# A nanobody against a Cryomorphaceae cold shock domain

The starting design was a 116-residue nanobody (VHH) set against the strands of a cold shock domain-containing protein from Cryomorphaceae. All structures and binding effects here, however believable, were computed and not measured.

Target: MSADKELRKGKVKFYIDEKLFGFLNDLETDREIYIPVAGLIDEIRKNDIVSYREVDGTNGPEAIDVKITKL

Starting nanobody: QVQLQESGGGLVQPGGSLRLSCAASGDISSIEYMGWYRQSPGKQRELVATITDRGTIYHVYSVKGRFTISRENAKNAWYLQMNSLKPEDTGVYYCHALMDDDSDSWGQGTQVTVSS

Predicted complex (target, then binder):
Amino acid sequence: MSADKELRKGKVKFYIDEKLFGFLNDLETDREIYIPVAGLIDEIRKNDIVSYREVDGTNGPEAIDVKITKL
Amino acid sequence: QVQLQESGGGLVQPGGSLRLSCAASGDISSIEYMGWYRQSPGKQRELVATITDRGTIYHVYSVKGRFTISRENAKNAWYLQMNSLKPEDTGVYYCHALMDDDSDSWGQGTQVTVSS
């Protein structure tokens, strides 16, 4: 999976600050990807456009290097 | 507004199984995500499993392989099937829903006790 750490773009579906997680939709594939707080570079909100990388986390696919970006 | 009611908790021996239910009423079409949380004595409420409106599931590591979250659209209900229960699974289990306008709802909780 390290070869699959390409930079991708997504749209934040939701992020719950007090619970420290959320989900995004990948803009190309429409897959929903879990966002742990450890994956965040920027503070994010619902509908933000972000760049991210997908990795195999302990509990399945997770987003890391999550940053606010433009389409 | 969405109202949530949990059921299915109880006393069970280690290794046993329980199936929790969360029934939703109200404006259920707006729900974007549903999660099960638990609160053990003296601890904060913690996420156990979540499912999005499109069916994407996430289970925390401590329950992966033992618990399964699911949804039954015809009944507006979500379930947590809990197998191979351990004493550390003891706690009050809550369902939680987040709506598309960022409002949320919690159920009142159901007690799960795993004890010999």
């Amino acid at each position: 999976m390290s070869a699959d750490k390409e930079l991708r773009k997504g749209k934040v579906k939701f992020y719950i600050d007090e619970k420290l997680f959320g989900f995004l939709n990948d803009l190309e594939t429409d897959r929903e990807i879990y966002i742990p707080v450890a994956g965040l570079i920027d503070e994010i909100r619902k509908n933000d456009i972000v760049s991210y990388r997908e990795v195999d986390g302990t509990n399945g696919p997770e987003a890391i290097d999550v940053k606010i970006t433009k389409l | 507004q969405v109202q949530l009611q949990e059921s299915g908790g109880g006393l069970v021996q280690p290794g046993g199984s329980l199936r929790l239910s969360c029934a939703a009423s109200g404006d259920i079409s707006s729900i974007e995500y549903m999660g099960w949380y638990r609160q053990s004595p003296g601890k904060q409420r913690e996420l156990v499993a979540t499912i999005t409106d499109r069916g994407t599931i996430y289970h925390v590591y401590s329950v992966k392989g033992r618990f399964t979250i699911s949804r039954e659209n015809a009944k507006n209900a979500w379930y947590l099937q809990m197998n191979s229960l351990k004493p550390e699974d003891t706690g009050v289990y809550y369902c939680h829903a987040l709506m598309d306008d960022d409002s949320d709802s919690w159920g009142q909780g159901t007690q799960v006790t795993v004890s010999s």

Residues were numbered sequentially along each chain, without an antibody scheme. Binder Y33, L47, T50 and L98 covered a hydrophobic patch of target F14, I16, F21 and F23. CDR2 met target K13, D30 and E32, and reached Y34, N59 and E62 through binder Y58. CDR1 and CDR3 touched target K46, while framework Y37 and W106 rested against target K19. Each round mutated the incumbent, the best design up to then.

## The aromatic patch and the charges beside it

Round 1 introduced Y33F/T50Y, and the modelled interface deteriorated sharply. Binder Y33 in CDR1 had lain against target F14, I16 and F21, and T50 in CDR2 against F23. The variant could not be placed reliably. A tyrosine at 50 may have crowded the patch, but the mutations were not tested separately.

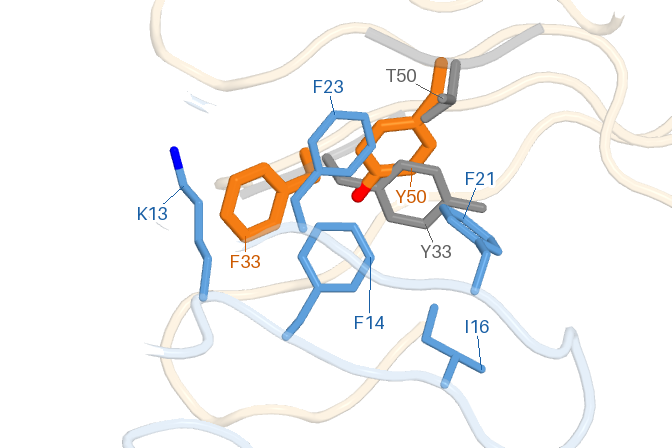
Binder Y33F/T50Y near target K13, F14, I16, F21 and F23, with old side chains gray, new ones orange and target residues blue. In every panel, a dashed line is a polar contact in that particular model; only those that persist from model to model count as bonds in the text.

With T56H in round 2, predicted binding was far weaker. This CDR2 threonine had touched and hydrogen-bonded to target E32. No dependable pose emerged, perhaps because the larger imidazole could not stand in for a short hydroxyl.

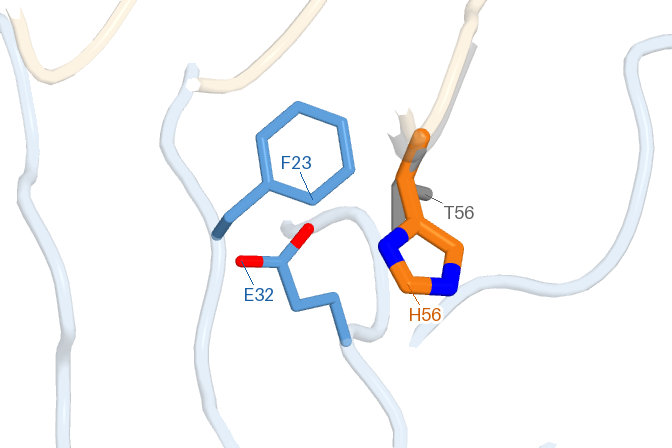
Binder T56H beside target F23 and E32.

E32P/D53N, in round 3, underperformed badly in silico. Binder E32 in CDR1 had formed a salt bridge with target K46, and D53 in CDR2 another with K13. The binding mode became uncertain. Losing both charges could account for that, as could proline's restriction of the backbone.

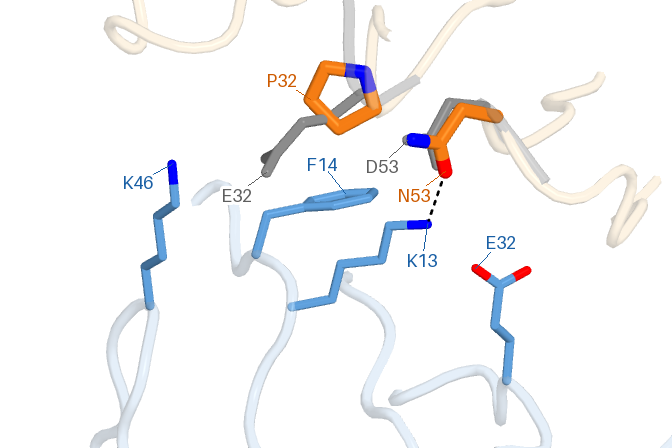
Binder E32P/D53N with target K13, F14, E32 and K46.

Round 4 tried R54Y/T56S, and predicted binding was again much weaker, with no settled pose. Binder R54 had paired with the charge of target D30, hydrogen-bonded to its backbone and leaned on target E32. Tyrosine offered this acidic pair no positive charge, while serine kept the hydroxyl of binder T56 but lacked its methyl. Either could have mattered.

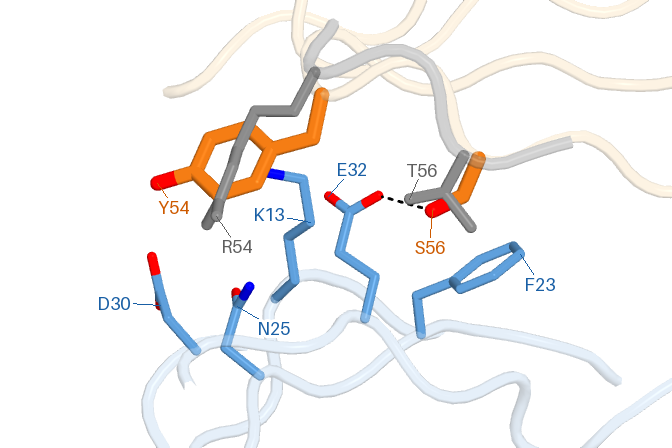
Binder R54Y/T56S among target K13, F23, N25, D30 and E32.

Under T52S/D53N in round 5, the modelled interface deteriorated. Binder S52 retained the hydrogen bond to target E32 but lost threonine's packing against K13, F23 and E32. Neutral N53 gave up the salt bridge and only grazed K13. Binder Y33 also traded target I16 and F21 for K13, F23 and a hydrogen bond to E32, suggesting a shift across the patch.

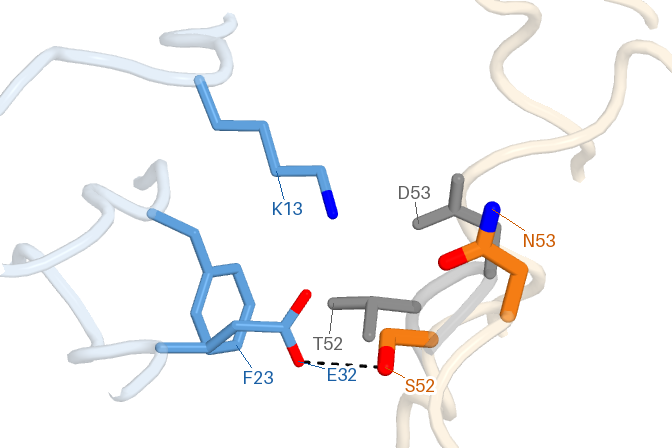
Binder T52S/D53N near target K13, F23 and E32.

## CDR1 and CDR3 around target F14 and K46

Round 6 brought Y33Q/D100F, which outperformed the incumbent in silico and replaced it. Binder Q33 touched only target F14, letting go of I16 and F21. In CDR3, F100 kept the hydrogen bond to target K46, which came from the backbone and needed no particular side chain. Binder E32 gained packing against target K13 and F14, and T56 against F23. Removing the tyrosine may have let these neighbors settle closer, though neither mutation could be credited alone.

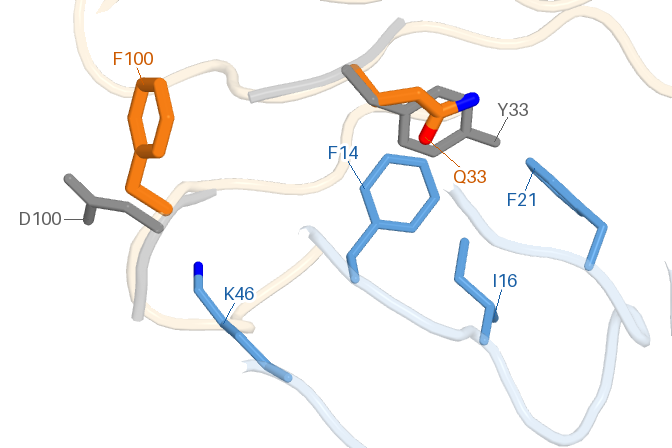
Binder Y33Q/D100F with target F14, I16, F21 and K46.

M34V/D102E followed in round 7, and predicted binding was stronger, so both were carried forward. Binder position 34 in CDR1 had no lasting target contact before or after. In CDR3, the salt bridge from D102 to target K46 gave way to packing by the longer E102, and binder F100 lost its backbone hydrogen bond. These contacts did not explain the gain.

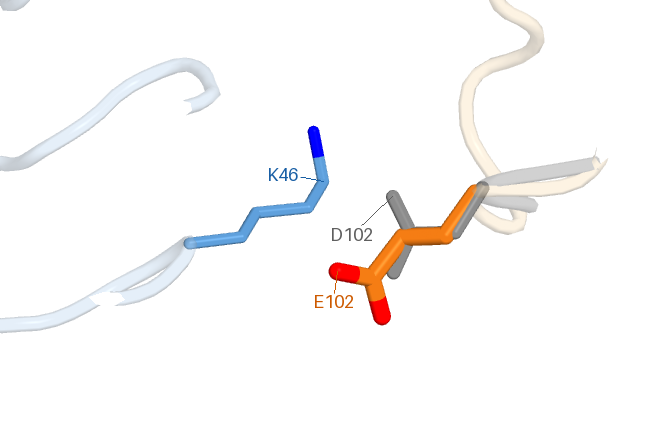
Binder D102E beside target K46.

In round 8, binder E32D underperformed the incumbent in silico. Aspartate kept the salt bridge to target K46 and added one to K13, but no longer lay against F14. The glutamate's extra methylene was probably worth more than the added charge pair.

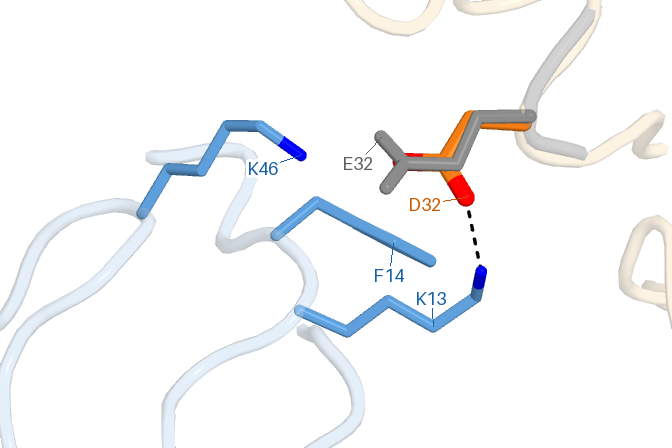
Binder E32D among target K13, F14 and K46.

## The edge of CDR2 at target Y34 and N59

Round 9 tested Y58D, and the modelled interface deteriorated severely. The binder tyrosine had rested on target Y34 and N59 and hydrogen-bonded to N59 and E62. No trustworthy pose remained. Aspartate lacked the ring and its reach, and would probably have brought negative charge near target E62.

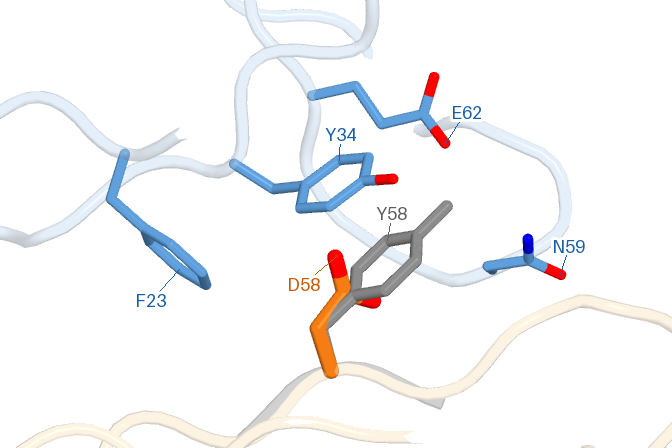
Binder Y58D, laid onto the earlier design's pose, with target F23, Y34, N59 and E62.

## The loops facing target K13, E32 and K46

Binder E32I made predicted binding far weaker in round 10. Isoleucine still touched target F14 but lost K13 and the salt bridge to K46. Binder T52 also left target K13, and R54 lost a salt bridge to target E32, although F100 regained its backbone bond to K46. Hydrophobic contact alone seemed insufficient between the lysines.

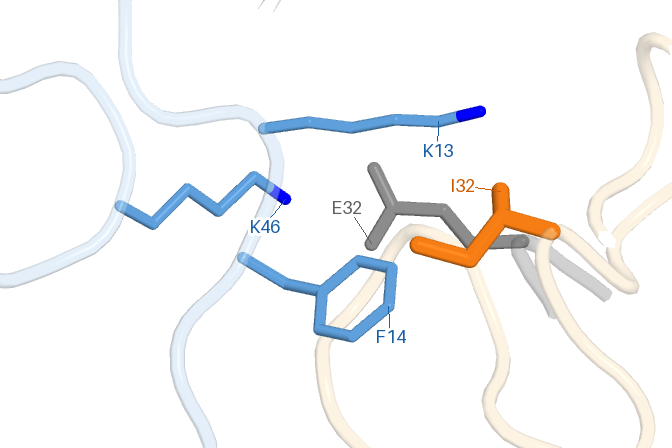
Binder E32I among target K13, F14 and K46.

Round 11 combined binder E32M/E102D, which underperformed heavily in silico. Methionine had glutamate's reach but no charge for target K46, and aspartate shortened the other side chain touching that lysine. The pose was unresolved. The result fitted a need for an acid at binder 32 without isolating it.

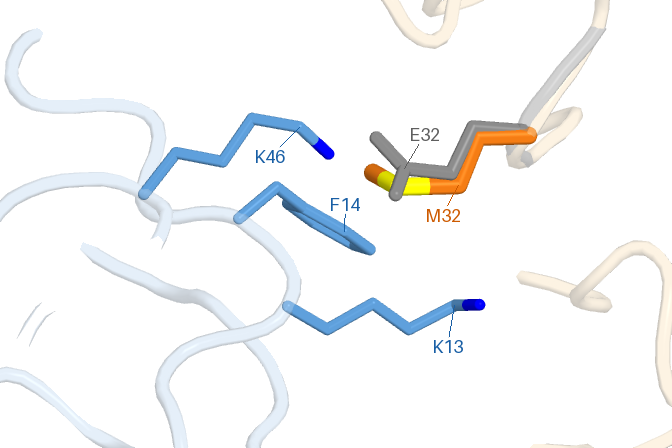
Binder E32M, laid onto the earlier design's pose, near target K13, F14 and K46.

After D53T/F100W in round 12, the modelled interface deteriorated greatly and no convincing placement was found. Threonine removed the charge that paired with target K13, while tryptophan enlarged a residue that had only brushed K46. The lost salt bridge was a plausible cause, but so was the added bulk.

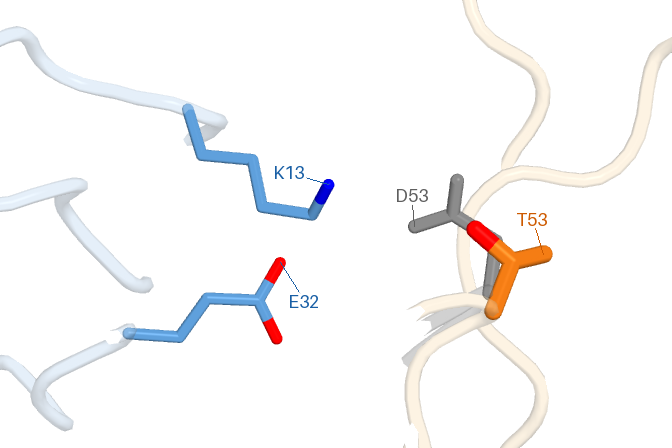
Binder D53T, laid onto the earlier design's pose, beside target K13 and E32.

Predicted binding was much weaker with F100E/E102D in round 13. Binder E100 recovered the backbone hydrogen bond to target K46, whereas D102 scarcely reached the lysine. Neither formed a salt bridge, so the extra negative charge apparently did not make up for losing the ring or the packing of E102.

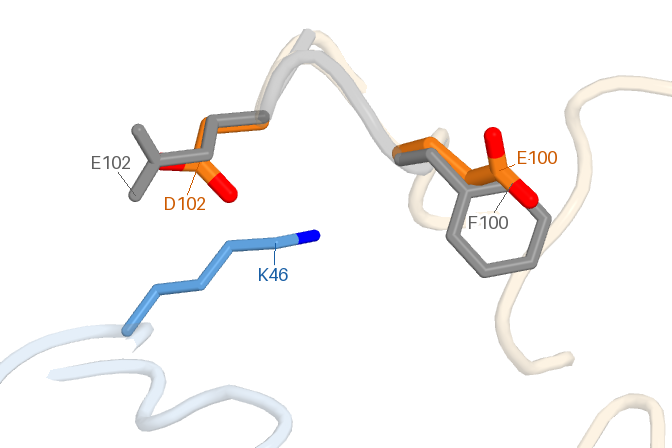
Binder F100E/E102D around target K46.

D53N/T56E underperformed by a wide margin in silico in round 14, leaving no reliable pose. Binder N53 lacked the charge for target K13. Binder T56 had lain against target F23 and hydrogen-bonded to E32, where a glutamate would probably have been repelled.

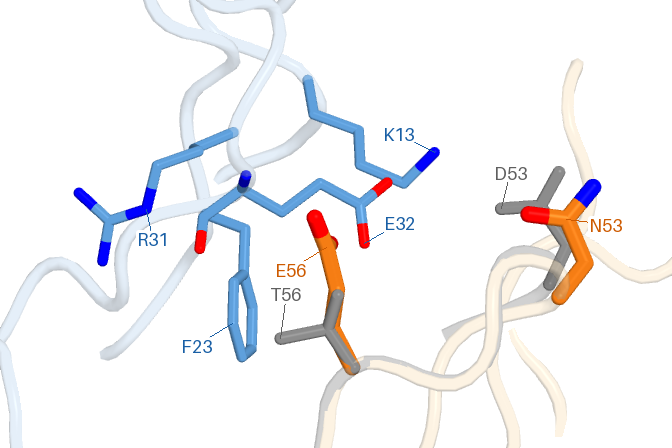
Binder D53N/T56E, laid onto the earlier design's pose, with target K13, F23, R31 and E32.

Round 15 made F100Y, and predicted binding was essentially unchanged, so the incumbent stayed. Both rings only skimmed target K46, and the hydroxyl seemed to find no partner. Elsewhere, binder Y58 gained packing against target E62.

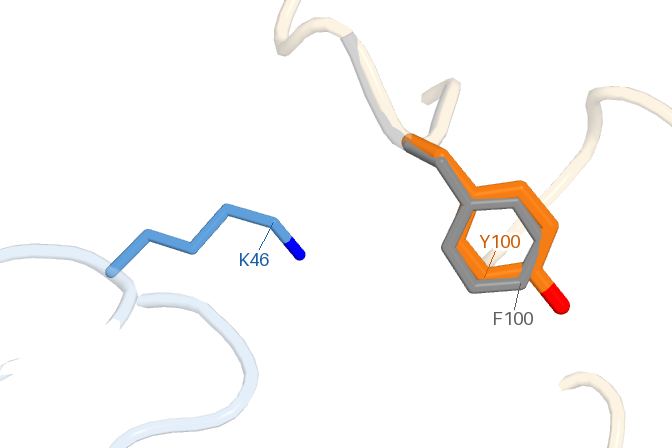
Binder F100Y beside target K46.

## CDR1 over target F14

With Q33A in round 16, the modelled interface improved, and the variant became the incumbent. Alanine touched target F14 just as glutamine had. Its methyl may have supplied the useful contact without holding a flexible polar group against a hydrophobic patch.

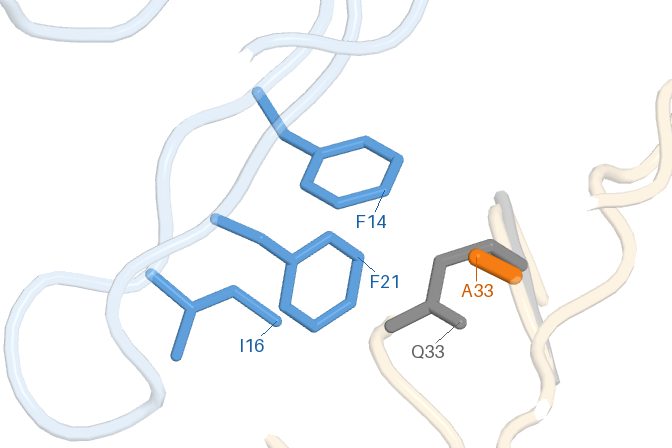
Binder Q33A over target F14, I16 and F21.

## The complex as a whole

The best design carried Y33A/M34V/D100F/D102E. It far outperformed the starting nanobody in silico, and its interface was predicted with confidence.

Final nanobody: QVQLQESGGGLVQPGGSLRLSCAASGDISSIEAVGWYRQSPGKQRELVATITDRGTIYHVYSVKGRFTISRENAKNAWYLQMNSLKPEDTGVYYCHALMFDESDSWGQGTQVTVSS

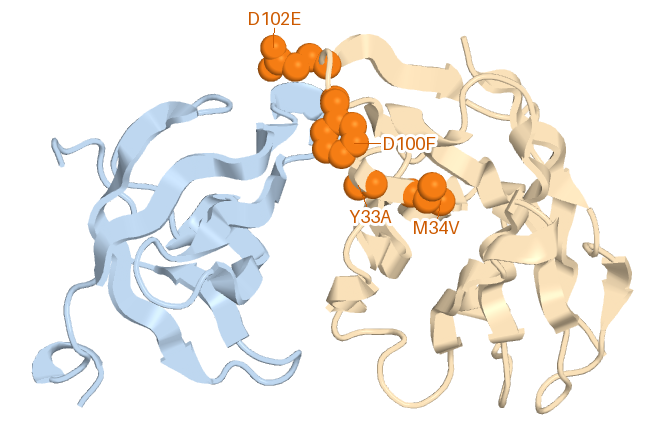
The whole final complex, with the target pale blue, the binder pale orange and side chains that differ from the start as orange spheres.

Over the target's hydrophobic patch, the predictions favored a small residue at binder 33, with L47, T50 and L98 covering the rest. At binder 32 they favored glutamate, long enough to lie against target F14 and charged to pair with K13 and K46. Shorter or uncharged replacements did worse.

In CDR2, they favored short hydroxyl-bearing threonines at 52 and 56 for target F23 and E32, an acidic D53 for K13, a basic R54 for D30 and E32, and the ring and hydroxyl of Y58 for Y34, N59 and E62. Of these, only 56 and 58 were mutated singly. In CDR3, phenylalanine or tyrosine served at 100, alongside glutamate at 102. The framework contacts, Y37 and W106 on target K19 and Y61 and K64 on T58 and N59, went untested.

The predictions argued against added bulk at binder 50 or 56, neutralizing 53 or 54, and acids at 56 or 58, though much of that evidence came from paired mutations. An added salt bridge or hydrogen bond did not pay when close packing was lost with it.